The target is the autoproteolytic subunit of translesion error-prone DNA polymerase V from Hymenobacter.

Target sequence: MLASLHDFISASCLPTREVPLFGCLIPAGFPSPADDHLDPAFDLTRFLFRNPASTFLARVSGDSMTGAGIHPGDLVAVDRALQPGHGSIVVAVVEGEHTIKRLQLRAGQPWLVAENSRYPPLPVSAEAGLLVWGVVTHVIHSLGGTPVFGMK

Starting minibinder sequence: SLLEKAILRFAQKLDAILSRFFDSDSLKIEFPDKTIYFSIKDGYYFLIIKDGDKTLEATLPKEN

Here is the predicted structure of the unmutated complex.
Amino acid sequence: MLASLHDFISASCLPTREVPLFGCLIPAGFPSPADDHLDPAFDLTRFLFRNPASTFLARVSGDSMTGAGIHPGDLVAVDRALQPGHGSIVVAVVEGEHTIKRLQLRAGQPWLVAENSRYPPLPVSAEAGLLVWGVVTHVIHSLGGTPVFGMK
Amino acid sequence: SLLEKAILRFAQKLDAILSRFFDSDSLKIEFPDKTIYFSIKDGYYFLIIKDGDKTLEATLPKEN
């Protein structure tokens, strides 16, 4: 089954709440709480959503993108404001379905490529055109009870 | 601190994702150059962020 998306939700609709902060157990070697100059690598809000108003979360069905680490039941974050380029994972609208593909530019010709060898690449004809709905920015996997601190 | 508050808000957003989309206690987020692991266990959030050769680990009490 080709990988497609369903159950879309805007990232701006995820709950945010001001709550009292209880104690935080931060490992030794982490920057001091008195140091207000955060390393840009630790800007946590930007890890999940650079632009929540243009980003949607959607559930993946189908297995045509497993070679890119995108599996059935995963969530993907899709940013509708990003410009796709060669190598981008995109959401294209094909026959009314939001389908995940890798965009490849081959001698200036766009191709929509599945990341699964069982699915042949599709050239984008000038007649059909390419409708890119958005660019996939990251994948969210359920680990099903696997302990976080035991993983490598 | 601002960092601790940012970590807690981030963990709460990950909790919301688990509750809404995954009937489970753990998730993994994959970016091209970064990986995030998150779980909820025994009233605590456990967060690991791997960014190249840097690793952040945080344990925070979950609040209702």

All structures and effects on binding described here came from computational prediction, not from measurement.

The first design made the substitution F46Q in the binder's third strand, where Phe46 had rested against the target's Phe149. The modelled interaction was about as strong as before, and the starting sequence remained the working design. Gln46 found no lasting partner and the binder's Tyr37 left target Met151, so these contacts with the target's tail seemed dispensable.

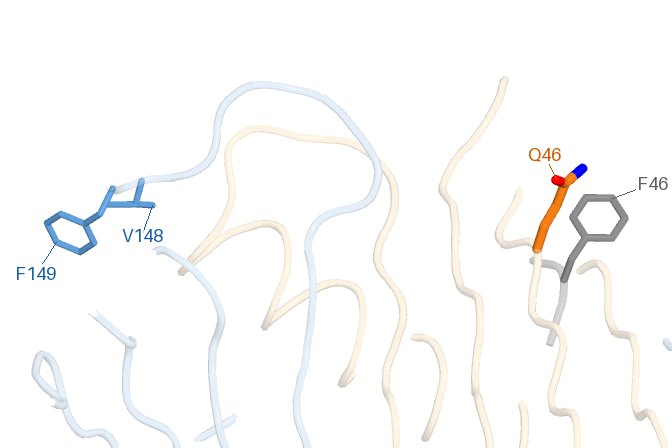
F46Q near target Val148 and Phe149, with the old side chain gray, the new one orange and target residues blue. Throughout, dashed lines are the polar contacts of just the one model drawn; the discussion ignores those that don't recur across predictions.

I29P altered the binder's first strand, where Ile29 had packed against target His138 and Ile140. This design came out far behind in the prediction and could not be placed reliably on the target. Binder residues 26, 28 and 30 had paired with the target's backbone, extending its sheet. Proline lacks an amide hydrogen and fits poorly in strands, so it probably disrupted that pairing.

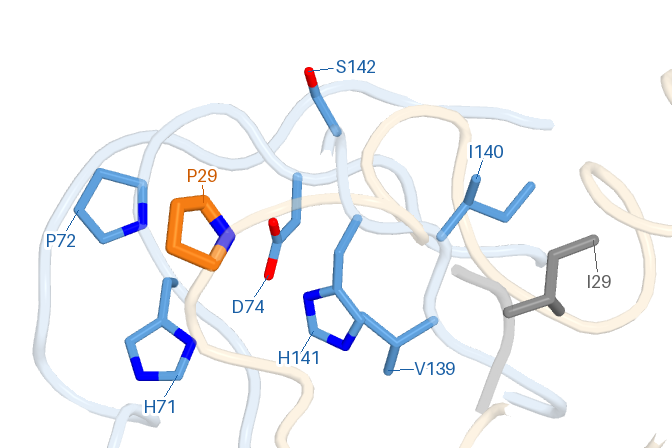
I29P laid onto the earlier pose, near target Val139, Ile140 and His141.

L27R, D51F and P61T were tried together. Leu27, in the first strand, had touched target Ile140, Pro61 had touched target Phe22, and Asp51 had no regular partner. The result was a far poorer predicted binder, with no dependable docking position. Placing a charge against hydrophobic Ile140 may have been costly, though no substitution was tested alone.

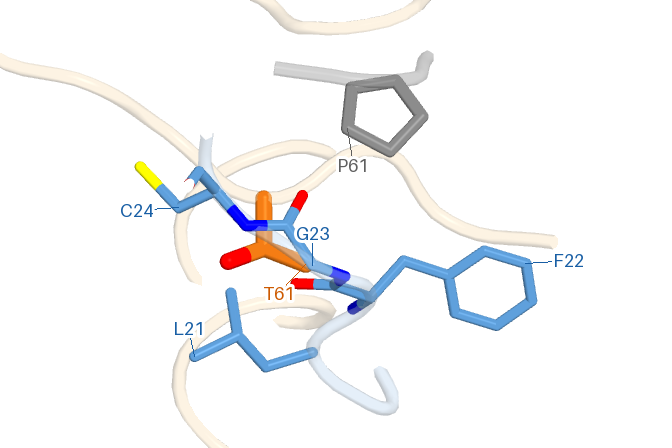
P61T laid onto the earlier pose, near target Leu21, Phe22 and Cys24.

Next came E4M, F22V and L60I. The binder's Phe22, in the loop after its helix, had lain against target Leu75, Ile140 and Ser142. Glu4 had only brushed target Leu21 and Cys24, and Leu60 only Cys24. The modelled interaction weakened, and the binder's placement became uncertain. Valine may have been too small to cover the patch under Phe22, although the other substitutions could have contributed.

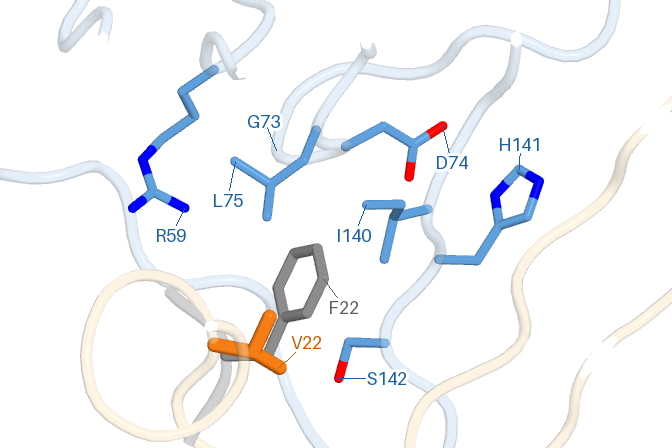
F22V near target Leu75, Ile140 and Ser142.

L27F replaced the first-strand leucine that lay on target Ile140. It came out ahead in the prediction and became the working design. Phe27 itself only grazed target His141, Ser142 and Leu143, but the binder shifted. Its Leu18 reached Ile140 and its Ser24 hydrogen-bonded to the backbone of Gly144, while the helix lost contacts with target Ile9, Pro15 and Leu57. The larger ring may have helped by reseating the binder.

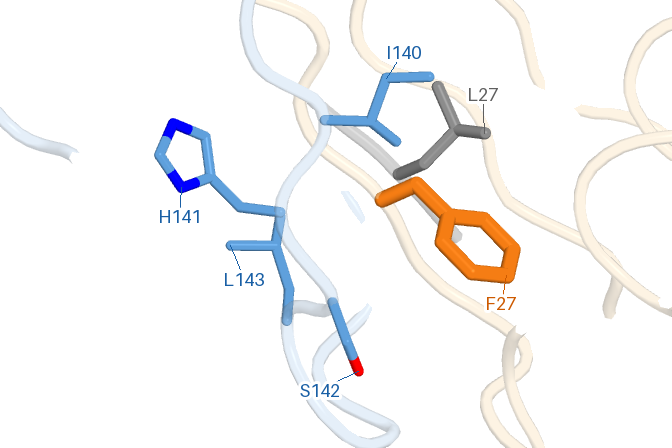
L27F near target Ile140, His141, Ser142 and Leu143.

K13R, F21M and E30Y followed. In the helix, Lys13 had touched target Glu18, while Phe21 had packed on Ile9, Leu57 and Leu75 and made a backbone hydrogen bond to Arg59. Glu30 had paired with the backbone of target Val139 and hydrogen-bonded to His141. The modelled interaction became much weaker. In a shifted pose, Arg13 bonded to the backbone of target Leu14, Tyr30 kept the Val139 pairing but lost His141, and Met21 retained only Leu75. Losing the well-surrounded Phe21 ring was a plausible cause, though not an isolated one.

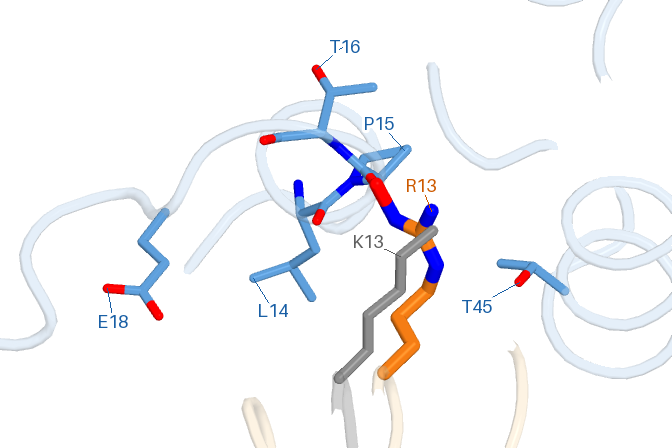
K13R near target Leu14, Pro15 and Glu18.

Another design combined S24G, S26F and K41I. Ser24 had hydrogen-bonded to target Ser142 and Gly144, Ser26 had bonded to the backbones of Leu143 and Thr146, and Lys41 had skimmed Pro147. It was a poorer predicted binder. Gly24 hardly reached Ser142, Phe26 kept Leu143 but lost Thr146, and Ile41 had no stable partner. The binder also moved off target Phe47 and Val148. Removing both serine hydroxyls may have loosened its hold on the target's loop.

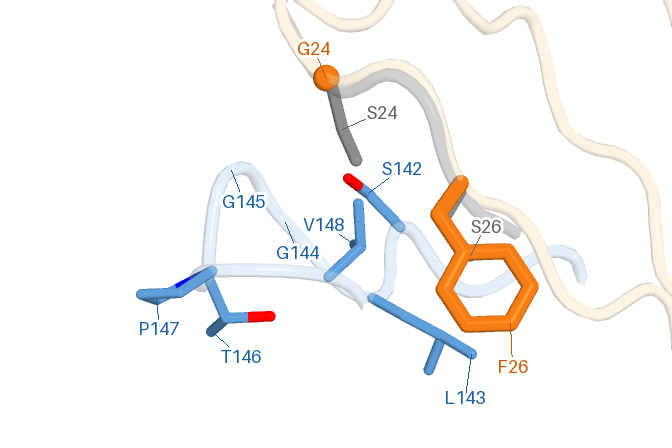
S24G and S26F near target Ser142, Leu143, Gly144 and Thr146.

K28E reversed the charge of a first-strand residue that had paired with the backbone of target His141 and packed against His141 and Leu143. The design fell behind in the prediction. Glu28 preserved those contacts, while the binder's Phe27 gained Ser142 and its Ile48 lost Val148. These small differences did not clearly explain the decline.

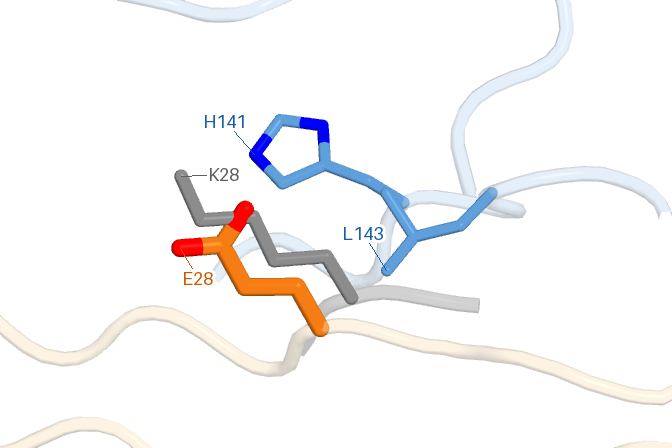
K28E near target His141 and Leu143.

K28E was then combined with S26R and E30R. The old Ser26, Lys28 and Glu30 had run along the target's strand edge, pairing with Leu143, His141 and Val139 respectively. The modelled interaction grew stronger, and this became the working design. The pairing survived, and Arg26 added a bond to target Gly144 and packing on Thr146 and Pro147. Arg30 gave up His141 for hydrogen bonds to the backbones of Ala68 and Gly69, the kind that arginine's long, donor-rich side chain makes well. Since K28E alone had been unfavorable, one or both arginines probably supplied the gain or gave Glu28 a better electrostatic setting.

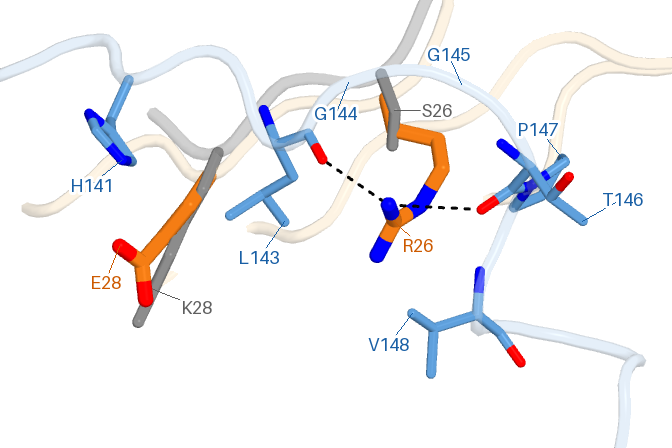
S26R and K28E near target His141, Leu143, Gly144, Thr146 and Pro147.

A6Y enlarged a helix residue that had made no consistent contact with the target. The prediction put it behind the working design. Tyr6 only grazed target Leu38 and the pose changed, suggesting that the ring disturbed the fit while adding little packing.

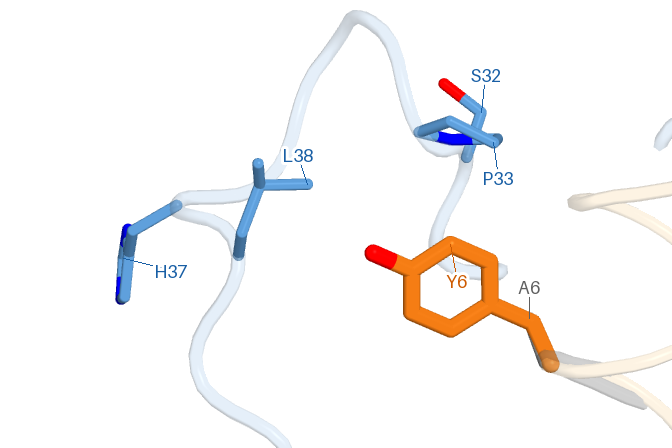
A6Y near target Pro33, His37 and Leu38, with the old binder laid onto the new pose.

L2Y, A6F and A16I all lay in the helix, where Leu2 had touched target Asp35 and neither alanine had a regular partner. This was a poorer predicted binder. As the pose shifted, Tyr2 met target Phe22, and Phe6 packed on Leu21, Ile26 and Phe42, while Ile16 remained unengaged. A ring at position 6 had again accompanied a decline, even with new contacts, though here it was one of several changes.

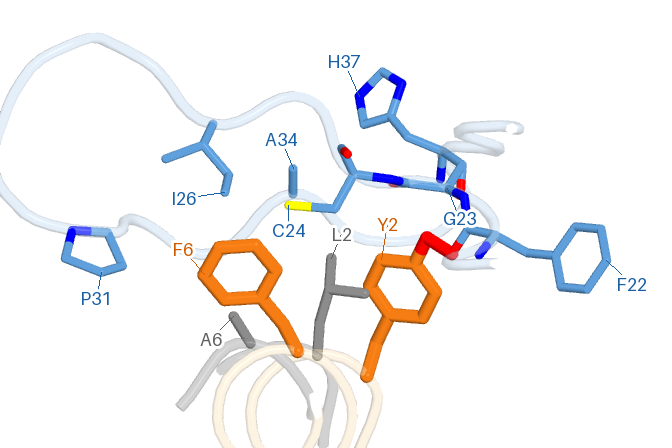
L2Y and A6F near target Phe22, Ile26 and Pro31.

L3Y changed a residue near the start of the helix that had rested on target Asp39. The modelled interaction was essentially unchanged, and the substitution was not kept. Tyr3 and the binder's Leu56 both settled on target Ile26 in a shifted pose, apparently trading one set of contacts for a comparable one.

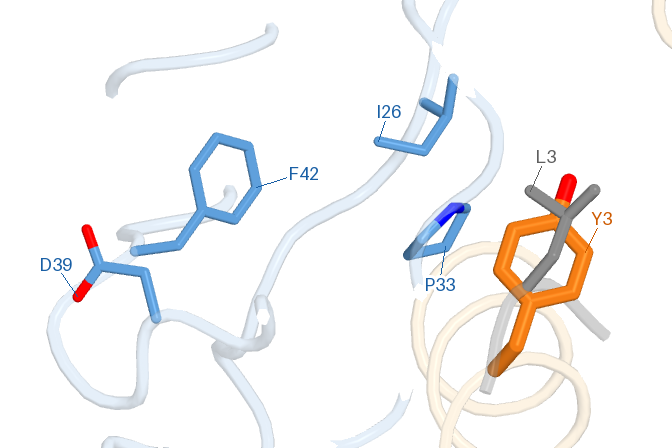
L3Y near target Ile26, Asp39 and Phe42.

F27Y added a hydroxyl to the first-strand ring that packed on target Ser142. It came out level in the prediction, so Phe27 stayed. Despite some movement of the binder, Tyr27 also lay on Ser142, suggesting that either ring served and the hydroxyl added little.

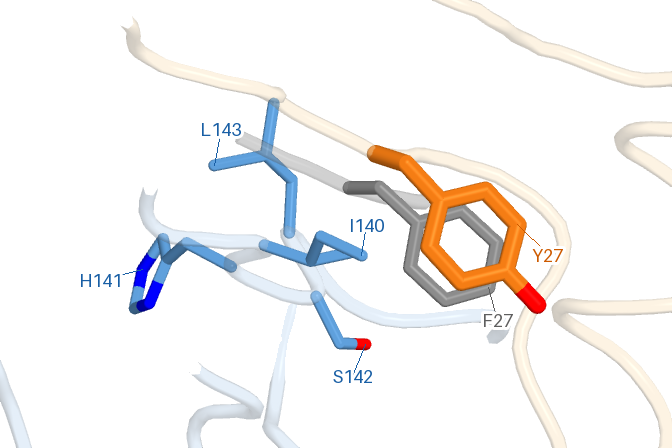
F27Y near target His141, Ser142 and Leu143.

I49L reshaped a third-strand side chain that had touched target Leu44. The design was neither a better nor a poorer predicted binder and was set aside. Leu49 met target Phe30 in an altered pose, so one hydrophobic contact seemed simply to replace another.

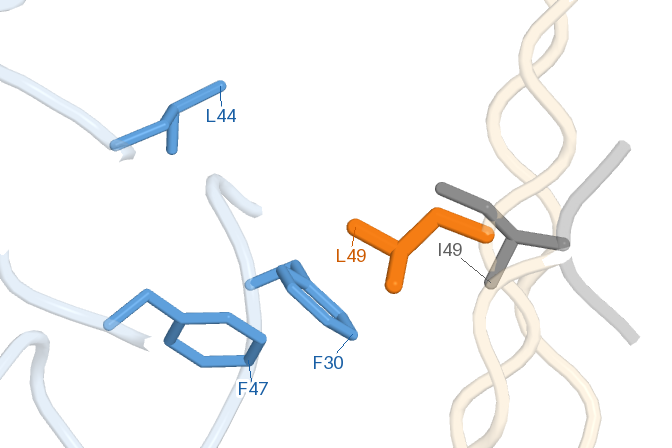
I49L near target Phe30, Leu44 and Phe47.

K13Y replaced a helix lysine that now only brushed target Val19. The result was a better predicted binder and became the working design. With the pose adjusted, Tyr13 packed against target Arg17, Leu44 and Leu48 and hydrogen-bonded to Thr45 and the backbone of Pro15. Tyrosine likely suited this mixed surface because its ring could cover the leucines while its hydroxyl engaged polar groups.

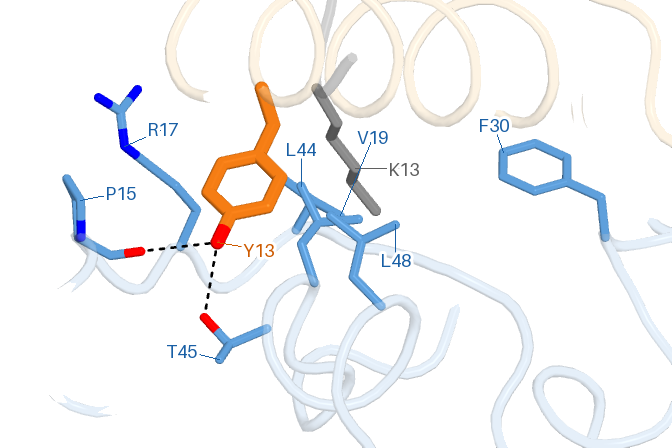
K13Y near target Pro15, Arg17, Leu44, Thr45 and Leu48.

L2N, I7L and R26S were made together. Leu2 had touched target Leu38, Ile7 had no steady partner, and Arg26 had bonded to and packed on Leu143. The modelled interaction held about even, and the working design stood. Asn2 and Leu7 made no lasting contacts, while Ser26 bonded to the backbones of target Leu143, Gly144 and Thr146. Arginine thus appeared unnecessary at position 26, hinting that Arg30 had mattered more in the earlier gain.

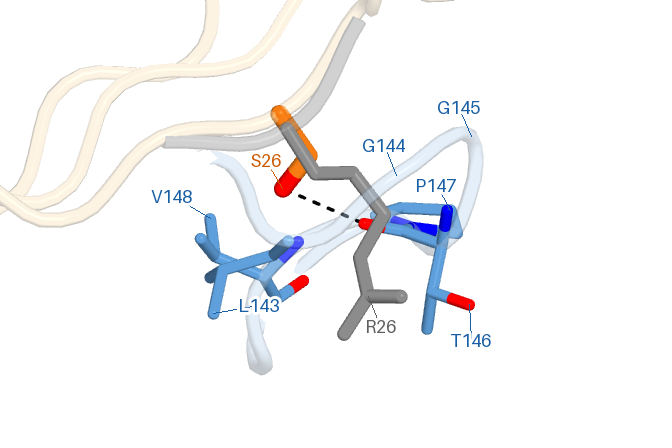
R26S near target Leu143, Gly144 and Thr146.

The best design overall carried K13Y, S26R, L27F, K28E and E30R. It came out far ahead of the starting sequence in the prediction, with a confidently modelled interface.

Final sequence: SLLEKAILRFAQYLDAILSRFFDSDRFEIRFPDKTIYFSIKDGYYFLIIKDGDKTLEATLPKEN

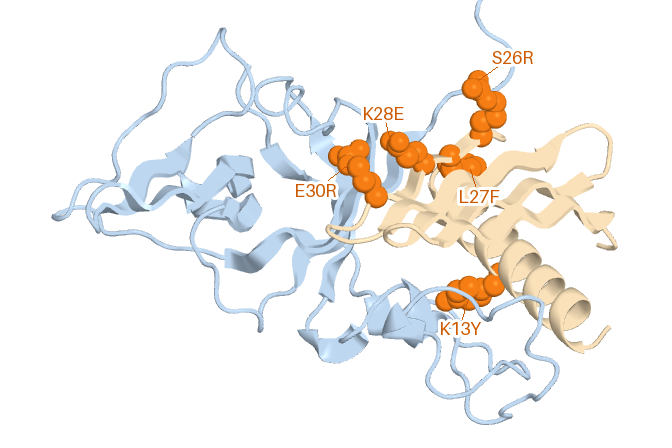
The final complex, with the target pale blue, the binder pale orange and the side chains that differ from the start as orange spheres.

For this target, the predictions favored an unbroken strand at binder positions 26 to 30, paired with the backbones of target Val139, His141 and Leu143. Along it, they favored phenylalanine or tyrosine at 27, kept isoleucine at 29 against target Ile140, and accepted serine or arginine at 26. Arg30 reached the target's Ala68 and Gly69 backbone, though its benefit was never isolated, and Glu28 succeeded only when introduced with both arginines.

Elsewhere, the favored design relied on aromatic side chains. Binder Phe10 and Tyr13 covered target Leu44 and Leu48, with the tyrosine adding hydrogen bonds. Binder Phe21 and Phe22 covered the hydrophobic patch around target Leu57, Leu75 and Ile140, while Ser24 bonded to target Ser142.

The predictions argued against proline at 29, a ring at 6 and K28E alone. With less certainty, because these came in combinations, they also disfavored arginine at 27, smaller side chains at 21 or 22, and losing both serines at 24 and 26.